Student: The target is a mobile element protein from Flavobacteriales.

Target sequence: MNNYQTSDKLREMRLNAMAELHTQYMKSKENHNLTTDEYLALLVDHEWEDRQNKKIDRLYKTAYFRQRLL

Starting nanobody, numbered sequentially: QVQLVESGGGSVQAGGSLRLSCAASGSTSSINVMAWFRQAPGKGREGVAVIYRFPITSDAVKGRFTISQDNAKNTLYLQMNSLKPEDTAMYYCAASSSSRLFLVFLGGTGDVYWGQGTQVTVSS

A model of the two together, with the target as the first chain:
């Protein structure tokens, strides 16, 4: 079983930011001193922030297009 | 805009201690993650310690370096004990509004604020 199957499944589930962080963590081969809960928190925080930023971007584009149609 | 200024560097014999400080100014309310990096001559910049919800240190300095933060003063600290010649490097403070700094700490890429650096020299 290759080490990147988890990242591939995360991308298939549309959790791309989480997949990015997990892939980089596996590549580093360092900082394995994180607890399971700590590592999970980092993954979730990263995906959550990405989704909030994309939501803000969509709202900005919607407001921009409405302004131009007036 | 954020400005980061490091201090506390210097020369010390192996086994000694130093304490680095990083003062943040400007739009500091946007800072969510802070870290220390270092760059030795002829090498790339590497992560040393990062603090967000909890401190994380690199394997190279685990047990010897401690990262801490004073939110009231917008100041990041690095306590360096049991210093070795291998710790000789320019030490940089970094900050970000984003968990992207964790990717940079792990060797990835991303935009972060950098300080100018403070030199640490450890002689045998």
């Amino acid at each position: 079983m290759n080490n990147y199957q988890t990242s591939d499944k995360l991308r298939e589930m549309r959790l791309n930011a989480m997949a990015e962080l997990h892939t980089q963590y596996m590549k580093s081969k360092e900082n394995h001193n994180l607890t399971t809960d700590e590592y999970l928190a980092l993954l979730v925080d990263h995906e959550w922030e990405d989704r909030q930023n994309k939501k803000i971007d969509r709202l900005y584009k919607t407001a921009y297009f409405r302004q131009r149609l007036l | 805009q954020v400005q980061l200024v490091e201090s506390g560097g210097g020369s010390v014999q192996a086994g000694g201690s130093l304490r680095l400080s990083c003062a943040a100014s400007g739009s500091t309310s946007s800072i969510n993650v802070m870290a220390w990096f270092r760059q030795a001559p002829g090498k790339g910049r590497e992560g040393v310690a990062v603090i967000y919800r909890f401190p994380i240190t690199s394997d190279a300095v685990k047990g010897r370096f401690t990262i801490s933060q004073d939110n009231a003063k917008n100041t990041l600290y690095l306590q360096m004990n049991s210093l070795k010649p291998e710790d000789t490097a320019m030490y940089y403070c970094a900050a970000s509004s984003s968990s992207r700094l964790f990717l940079v700490f792990l060797g990835g890429t991303g935009d972060v604020y950098w300080g100018q650096g403070t030199q640490v020299t450890v002689s045998s």

Tutor: All structures and binding effects here are model predictions, so experiments might show something different.

Student: What do S99A and L106G do in the first round?

Tutor: Predicted binding is much weaker. In the starting binder's CDR3, Ser99 hydrogen-bonds to target His46 and Glu49, while Leu106 rests against target Gln24, Tyr25 and Ser28. The variant has no reliable placement. Losing either the hydroxyl or the hydrophobic bulk could be responsible.

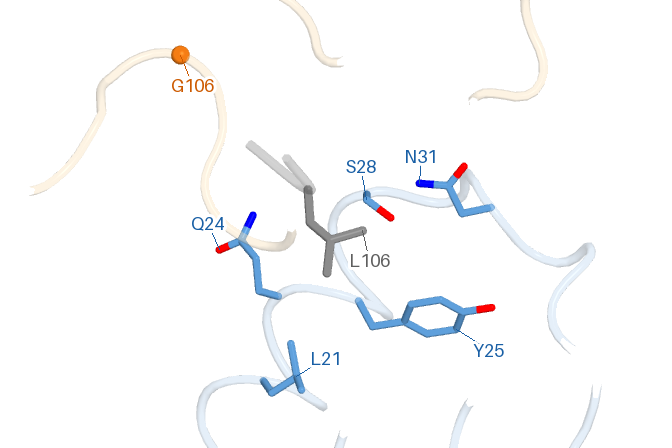
L106G overlaid on the earlier design's pose near Gln24, Tyr25 and Ser28, with the old side chain gray, the new one orange and target residues blue. Throughout, dashed lines are the polar contacts of just the one model drawn; a bond that most other predictions lack is treated as absent in the text.

Student: What about G108N, also in CDR3?

Tutor: It scores below the starting design. Gly108 only grazes target Gln24, and with asparagine the binding mode becomes uncertain. The loop may need glycine's small size or backbone freedom.

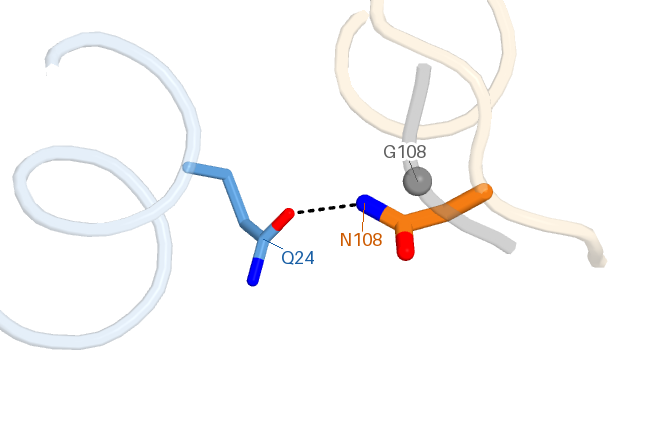
G108N beside target Gln24.

Student: And Y52S, in CDR2?

Tutor: That is predicted to be neutral, so the start remains the running best. Tyr52 leans on target Asp45, whereas serine makes no lasting contact, and binder Phe54 also loses touch with target Leu42. Those contacts seem dispensable in this design.

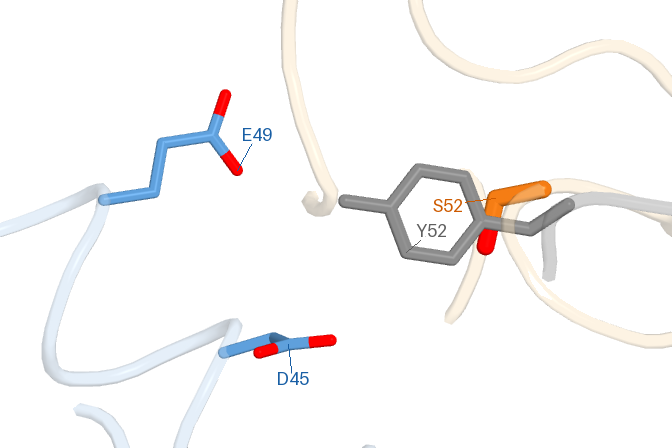
Y52S with target Asp45 and Glu49.

Student: How does L106H fare?

Tutor: It scores far below the running best. Leucine's contacts with target Gln24, Tyr25 and Ser28 give way to an unresolved pose. Histidine retains bulk but is more polar, which suggests that this spot favors a hydrophobic side chain.

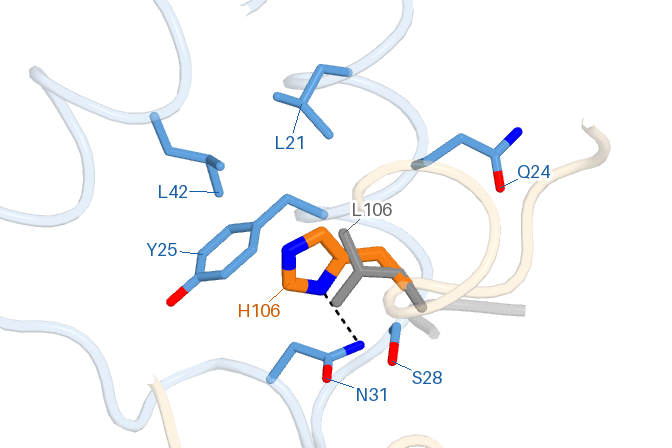
L106H among target Leu21, Gln24, Tyr25 and Ser28.

Student: What happens with D59E and S99D together?

Tutor: The predicted effect is negative, and no dependable pose emerges. Binder Asp59, in CDR2, hydrogen-bonds through its backbone to target Glu30, and glutamate retains the like charge there. Asp99 would add a negative charge where serine bonded to target Glu49. Repulsion is plausible, but the edits aren't separated.

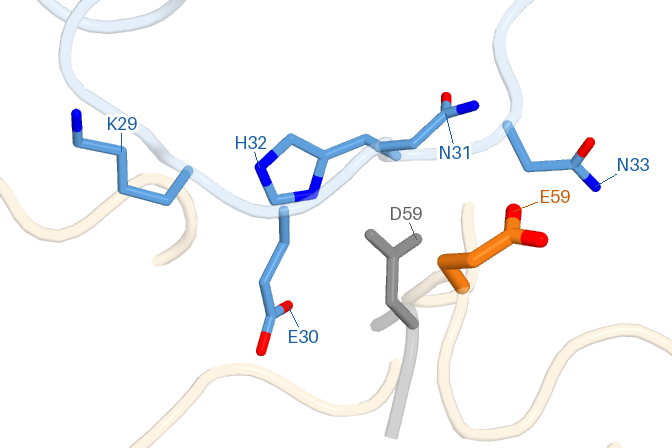
D59E near target Glu30, Asn31 and His32.

Student: What does F102G do?

Tutor: It is predicted to be strongly deleterious. Phe102, in CDR3, lies against target Leu42, and the glycine variant can't be placed with any certainty. Removing the ring probably uncovers that hydrophobic surface, and may loosen the loop as well.

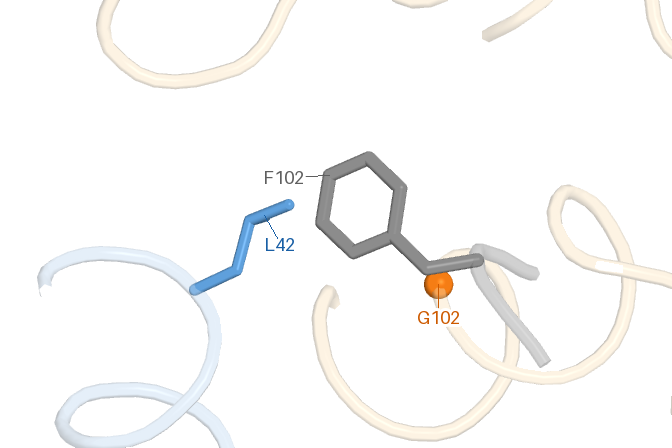
F102G next to target Leu42.

Student: How about I56V with S99T?

Tutor: Predicted binding is stronger, and both edits carry into a new running best. In CDR2, Ile56 touched target Leu34 and Leu42, while Val56 touches His32 and Leu34. Thr99 keeps serine's hydrogen bonds to target His46 and Glu49, and now also nestles against them and Leu42, plausibly thanks to its extra methyl group. Binder Tyr52 gains a hydrogen bond to target Asp45, though Phe54 leaves Leu42. Neither edit can take the credit alone.

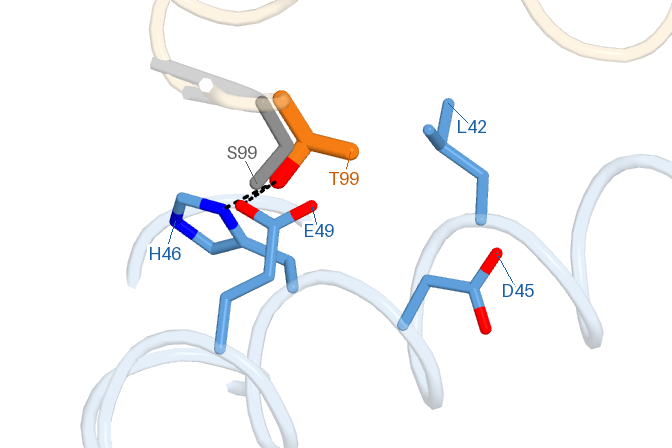
S99T with target Leu42, Asp45, His46 and Glu49.

Student: On that design, what do F54K and F105M give?

Tutor: The pair scores below the running best. Lys54 keeps phenylalanine's contacts with target Leu34 and Glu38, adding a salt bridge to Glu38 and a hydrogen bond to the Asn33 backbone. But in CDR3, Met105 loses Phe105's faint touch on target His32. Binder Val56 also parts from target Leu34, and binder Ser98 from Glu49. A new salt bridge doesn't guarantee a net gain.

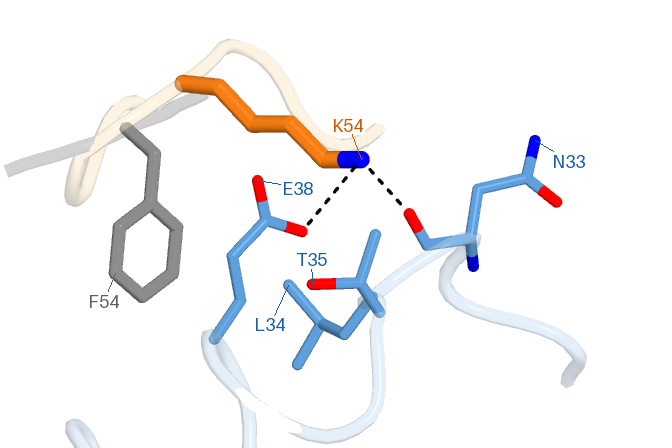
F54K near target Asn33, Leu34 and Glu38.

Student: And N32K with L103M?

Tutor: The predicted effect is positive, so both join the running best. In the binder's CDR1, Asn32 had no stable contact, whereas Lys32 forms a salt bridge with target Glu49. In CDR3, Met103 covers target Glu20, Leu21 and Gln24, as leucine did. Binder Phe54 regains target Leu42 as Thr99 loses it, and Phe105 settles against target His32. Charge pairing or methionine's flexible fit could each contribute.

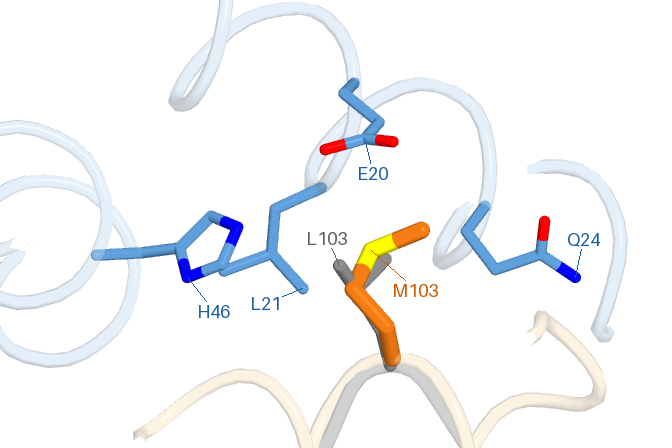
L103M with target Glu20, Leu21 and Gln24.

Student: What comes of F105Q?

Tutor: Predicted binding becomes much weaker. Phe105's ring lies against target His32, while glutamine finds no consistent partner. A flexible, polar amide is probably a poor substitute for that nonpolar surface.

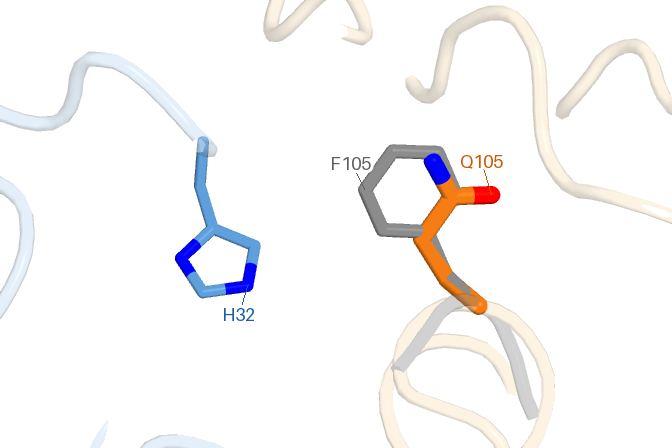
F105Q beside target His32.

Student: What about L106F?

Tutor: It is predicted to be beneficial and is carried forward. Phe106 keeps leucine's contacts with target Gln24, Tyr25 and His32, including the backbone hydrogen bond to Gln24, and also reaches Leu21 and Leu42. The larger ring appears to fill this hydrophobic site better. Elsewhere, binder Tyr52 replaces Phe54 against target Leu42, and binder Thr57 gains a backbone-to-backbone hydrogen bond with target His32.

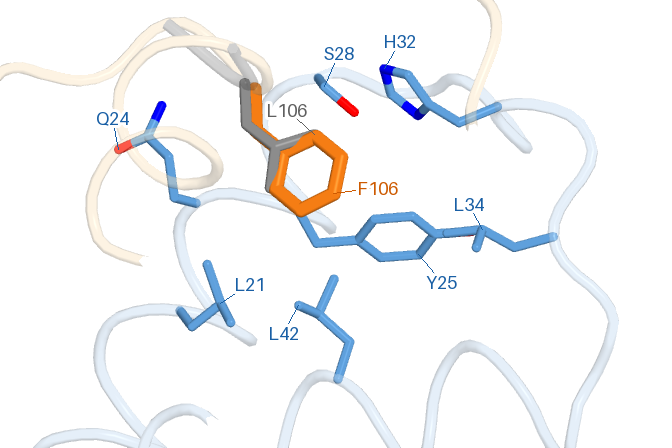
L106F among target Leu21, Gln24, Tyr25, His32 and Leu42.

Student: How does F105Y compare with that design?

Tutor: It scores about level, so Phe105 stays. Tyrosine rests on target His32 just as phenylalanine does, suggesting that the hydroxyl is tolerated when the ring remains. Binder Thr57 picks up a hydrogen bond to target Asn33, while Tyr52 loses Leu42.

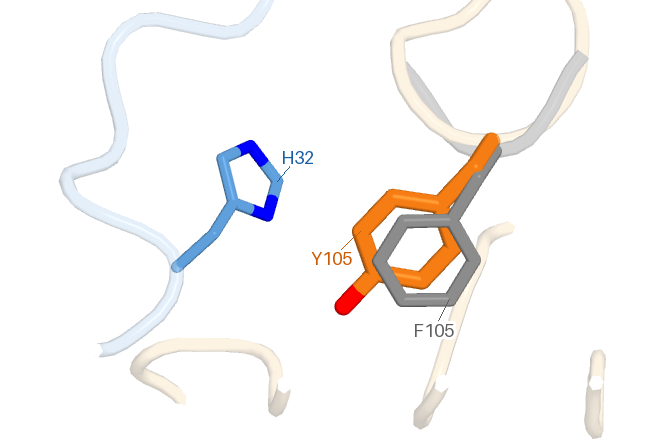
F105Y beside target His32.

Student: And S58A, in CDR2?

Tutor: Predicted binding is essentially unchanged, and the edit isn't kept. Serine and alanine both merely brush target Glu30 and His32, so the hydroxyl seems to contribute little.

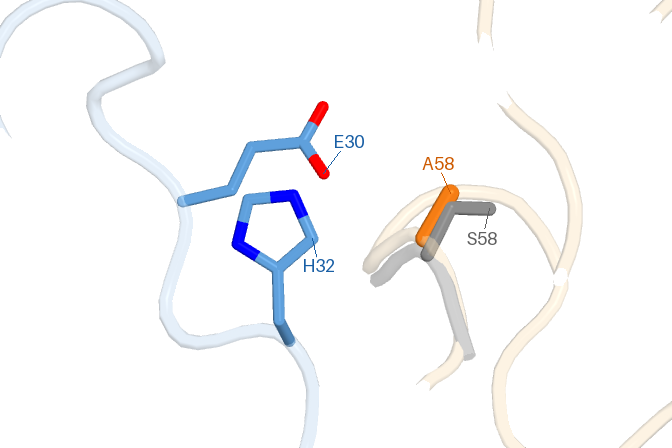
S58A near target Glu30 and His32.

Student: What does G108T do?

Tutor: It scores far below the running best. Threonine makes fuller contact with target Gln24 than glycine does, so the contacts don't explain the loss. Together with the asparagine result, it suggests that the loop relies on glycine's flexibility or lack of bulk.

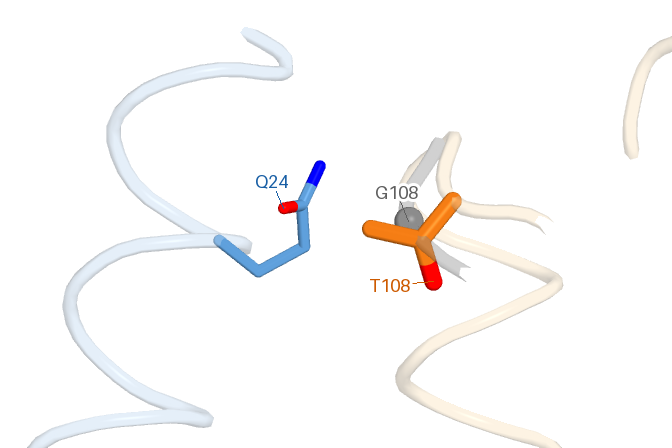
G108T beside target Gln24.

Student: How about F105N?

Tutor: The predicted effect is strongly negative. The ring that met target His32 is gone, and the variant has no trustworthy pose. As with glutamine, a polar amide appears unsuited to this position.

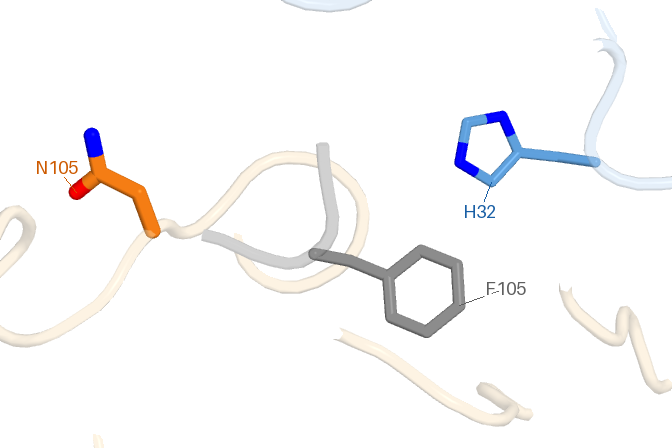
F105N overlaid on the earlier design's pose, near target His32.

Student: What happens with V56I and T99A?

Tutor: Predicted binding is far weaker. Ile56 keeps valine's contacts with target His32 and Leu34 and adds Leu42. Ala99 retains the backbone hydrogen bond to target Glu49, but loses the side-chain bonds to His46 and Glu49. Binder Thr57, Ser98 and Phe106 also lose their respective links to target His32, Glu49 and Leu42. I suspect the missing hydroxyl, though alanine never appears here without a second edit.

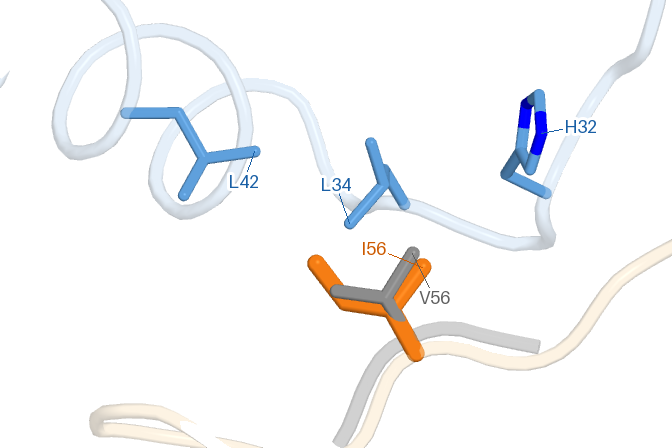
V56I with target His32, Leu34 and Leu42.

Student: And F54H with S98K?

Tutor: That pair is predicted to be highly deleterious. His54 still touches target Glu38 but loses phenylalanine's contact with Leu34. In CDR3, Ser98 hydrogen-bonded to target Glu49, whereas Lys98 only skims Glu49 and Asn53, forming no salt bridge. Despite small gains elsewhere, binder Val56, Thr57 and Asp59 all lose contacts with target His32. Either edit might be disturbing CDR2's seating on that loop.

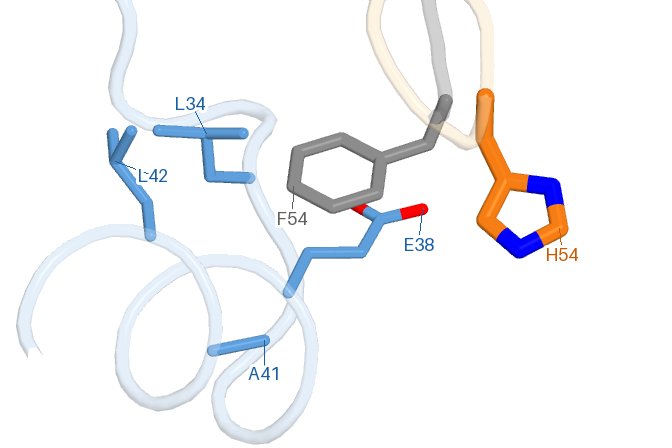
F54H near target Leu34, Glu38 and Leu42.

Student: What about R53N with F105Q?

Tutor: The variant scores well below the running best, a large drop, and its placement is uncertain. Arg53, in CDR2, forms a salt bridge with target Asp45 that neutral asparagine cannot make, and Phe105's ring is again removed from target His32. F105Q is already very costly alone, so this says little about arginine's own contribution.

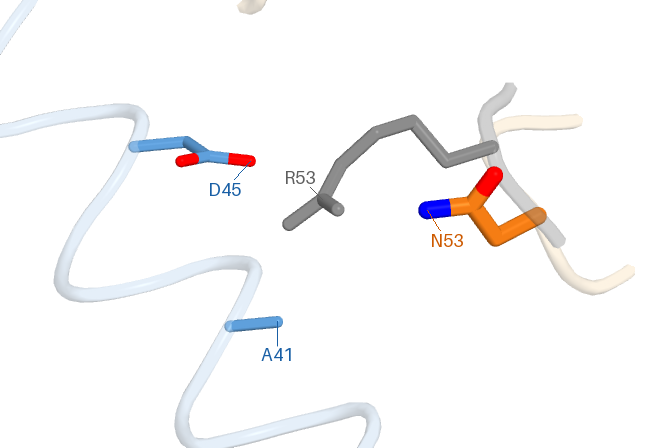
R53N near target Ala41 and Asp45.

Student: How do T57I and F105I fare?

Tutor: Together they are predicted to be neutral, and neither is kept. Ile57 preserves threonine's backbone bond to target His32 and adds one to Asn33, interactions that need no side-chain hydroxyl. Ile105 only grazes His32, while binder Phe54 gains contact with target Ala41. A nonpolar side chain without a ring may suffice at 105, or the edits may offset each other.

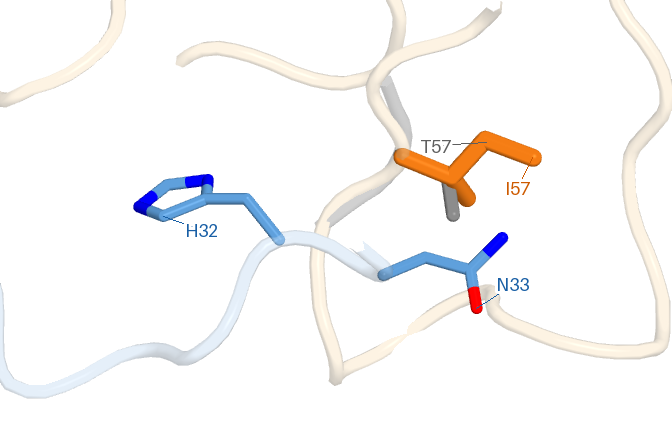
T57I with target His32 and Asn33.

Student: Which design is best overall?

Tutor: The one from round eleven, carrying N32K, I56V, S99T, L103M and L106F. Its predicted binding is much stronger than the start's, although the modelled interface is only moderately certain.

Final sequence: QVQLVESGGGSVQAGGSLRLSCAASGSTSSIKVMAWFRQAPGKGREGVAVIYRFPVTSDAVKGRFTISQDNAKNTLYLQMNSLKPEDTAMYYCAASSSTRLFMVFFGGTGDVYWGQGTQVTVSS

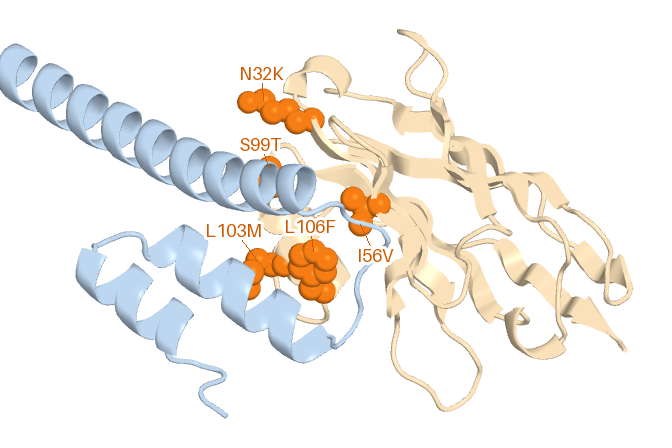
The whole final complex, with the target pale blue, the binder pale orange and side chains that differ from the start as orange spheres.

Student: So what does this target want from a binder?

Tutor: The predictions favor hydrophobic CDR3 side chains against the target's helices and its His32 loop. That means Phe102 on target Leu42, and Phe106 spanning target Leu21, Gln24, Tyr25, His32 and Leu42. Phenylalanine or tyrosine at 105 suits target His32, and Met103 covers target Glu20, Leu21 and Gln24.

At target His46 and Glu49, they favor small hydroxyl-bearing residues, Thr99 with Ser98 alongside, though that evidence comes from paired edits. Binder Lys32 arrives in a beneficial pair, but its salt bridge isn't evident in the final model. In CDR2, Phe54 and Val56 cover target Leu34, Arg53 pairs with target Asp45, and Thr57 and Asp59 hold the backbone of the His32 loop. Positions 52 and 58 appear more forgiving.

The predictions argue against stripping the ring from 102, putting amides at 105 or histidine at 106, and replacing Gly108. More tentatively, they disfavor alanine or aspartate at 99 and lysine or histidine at 54.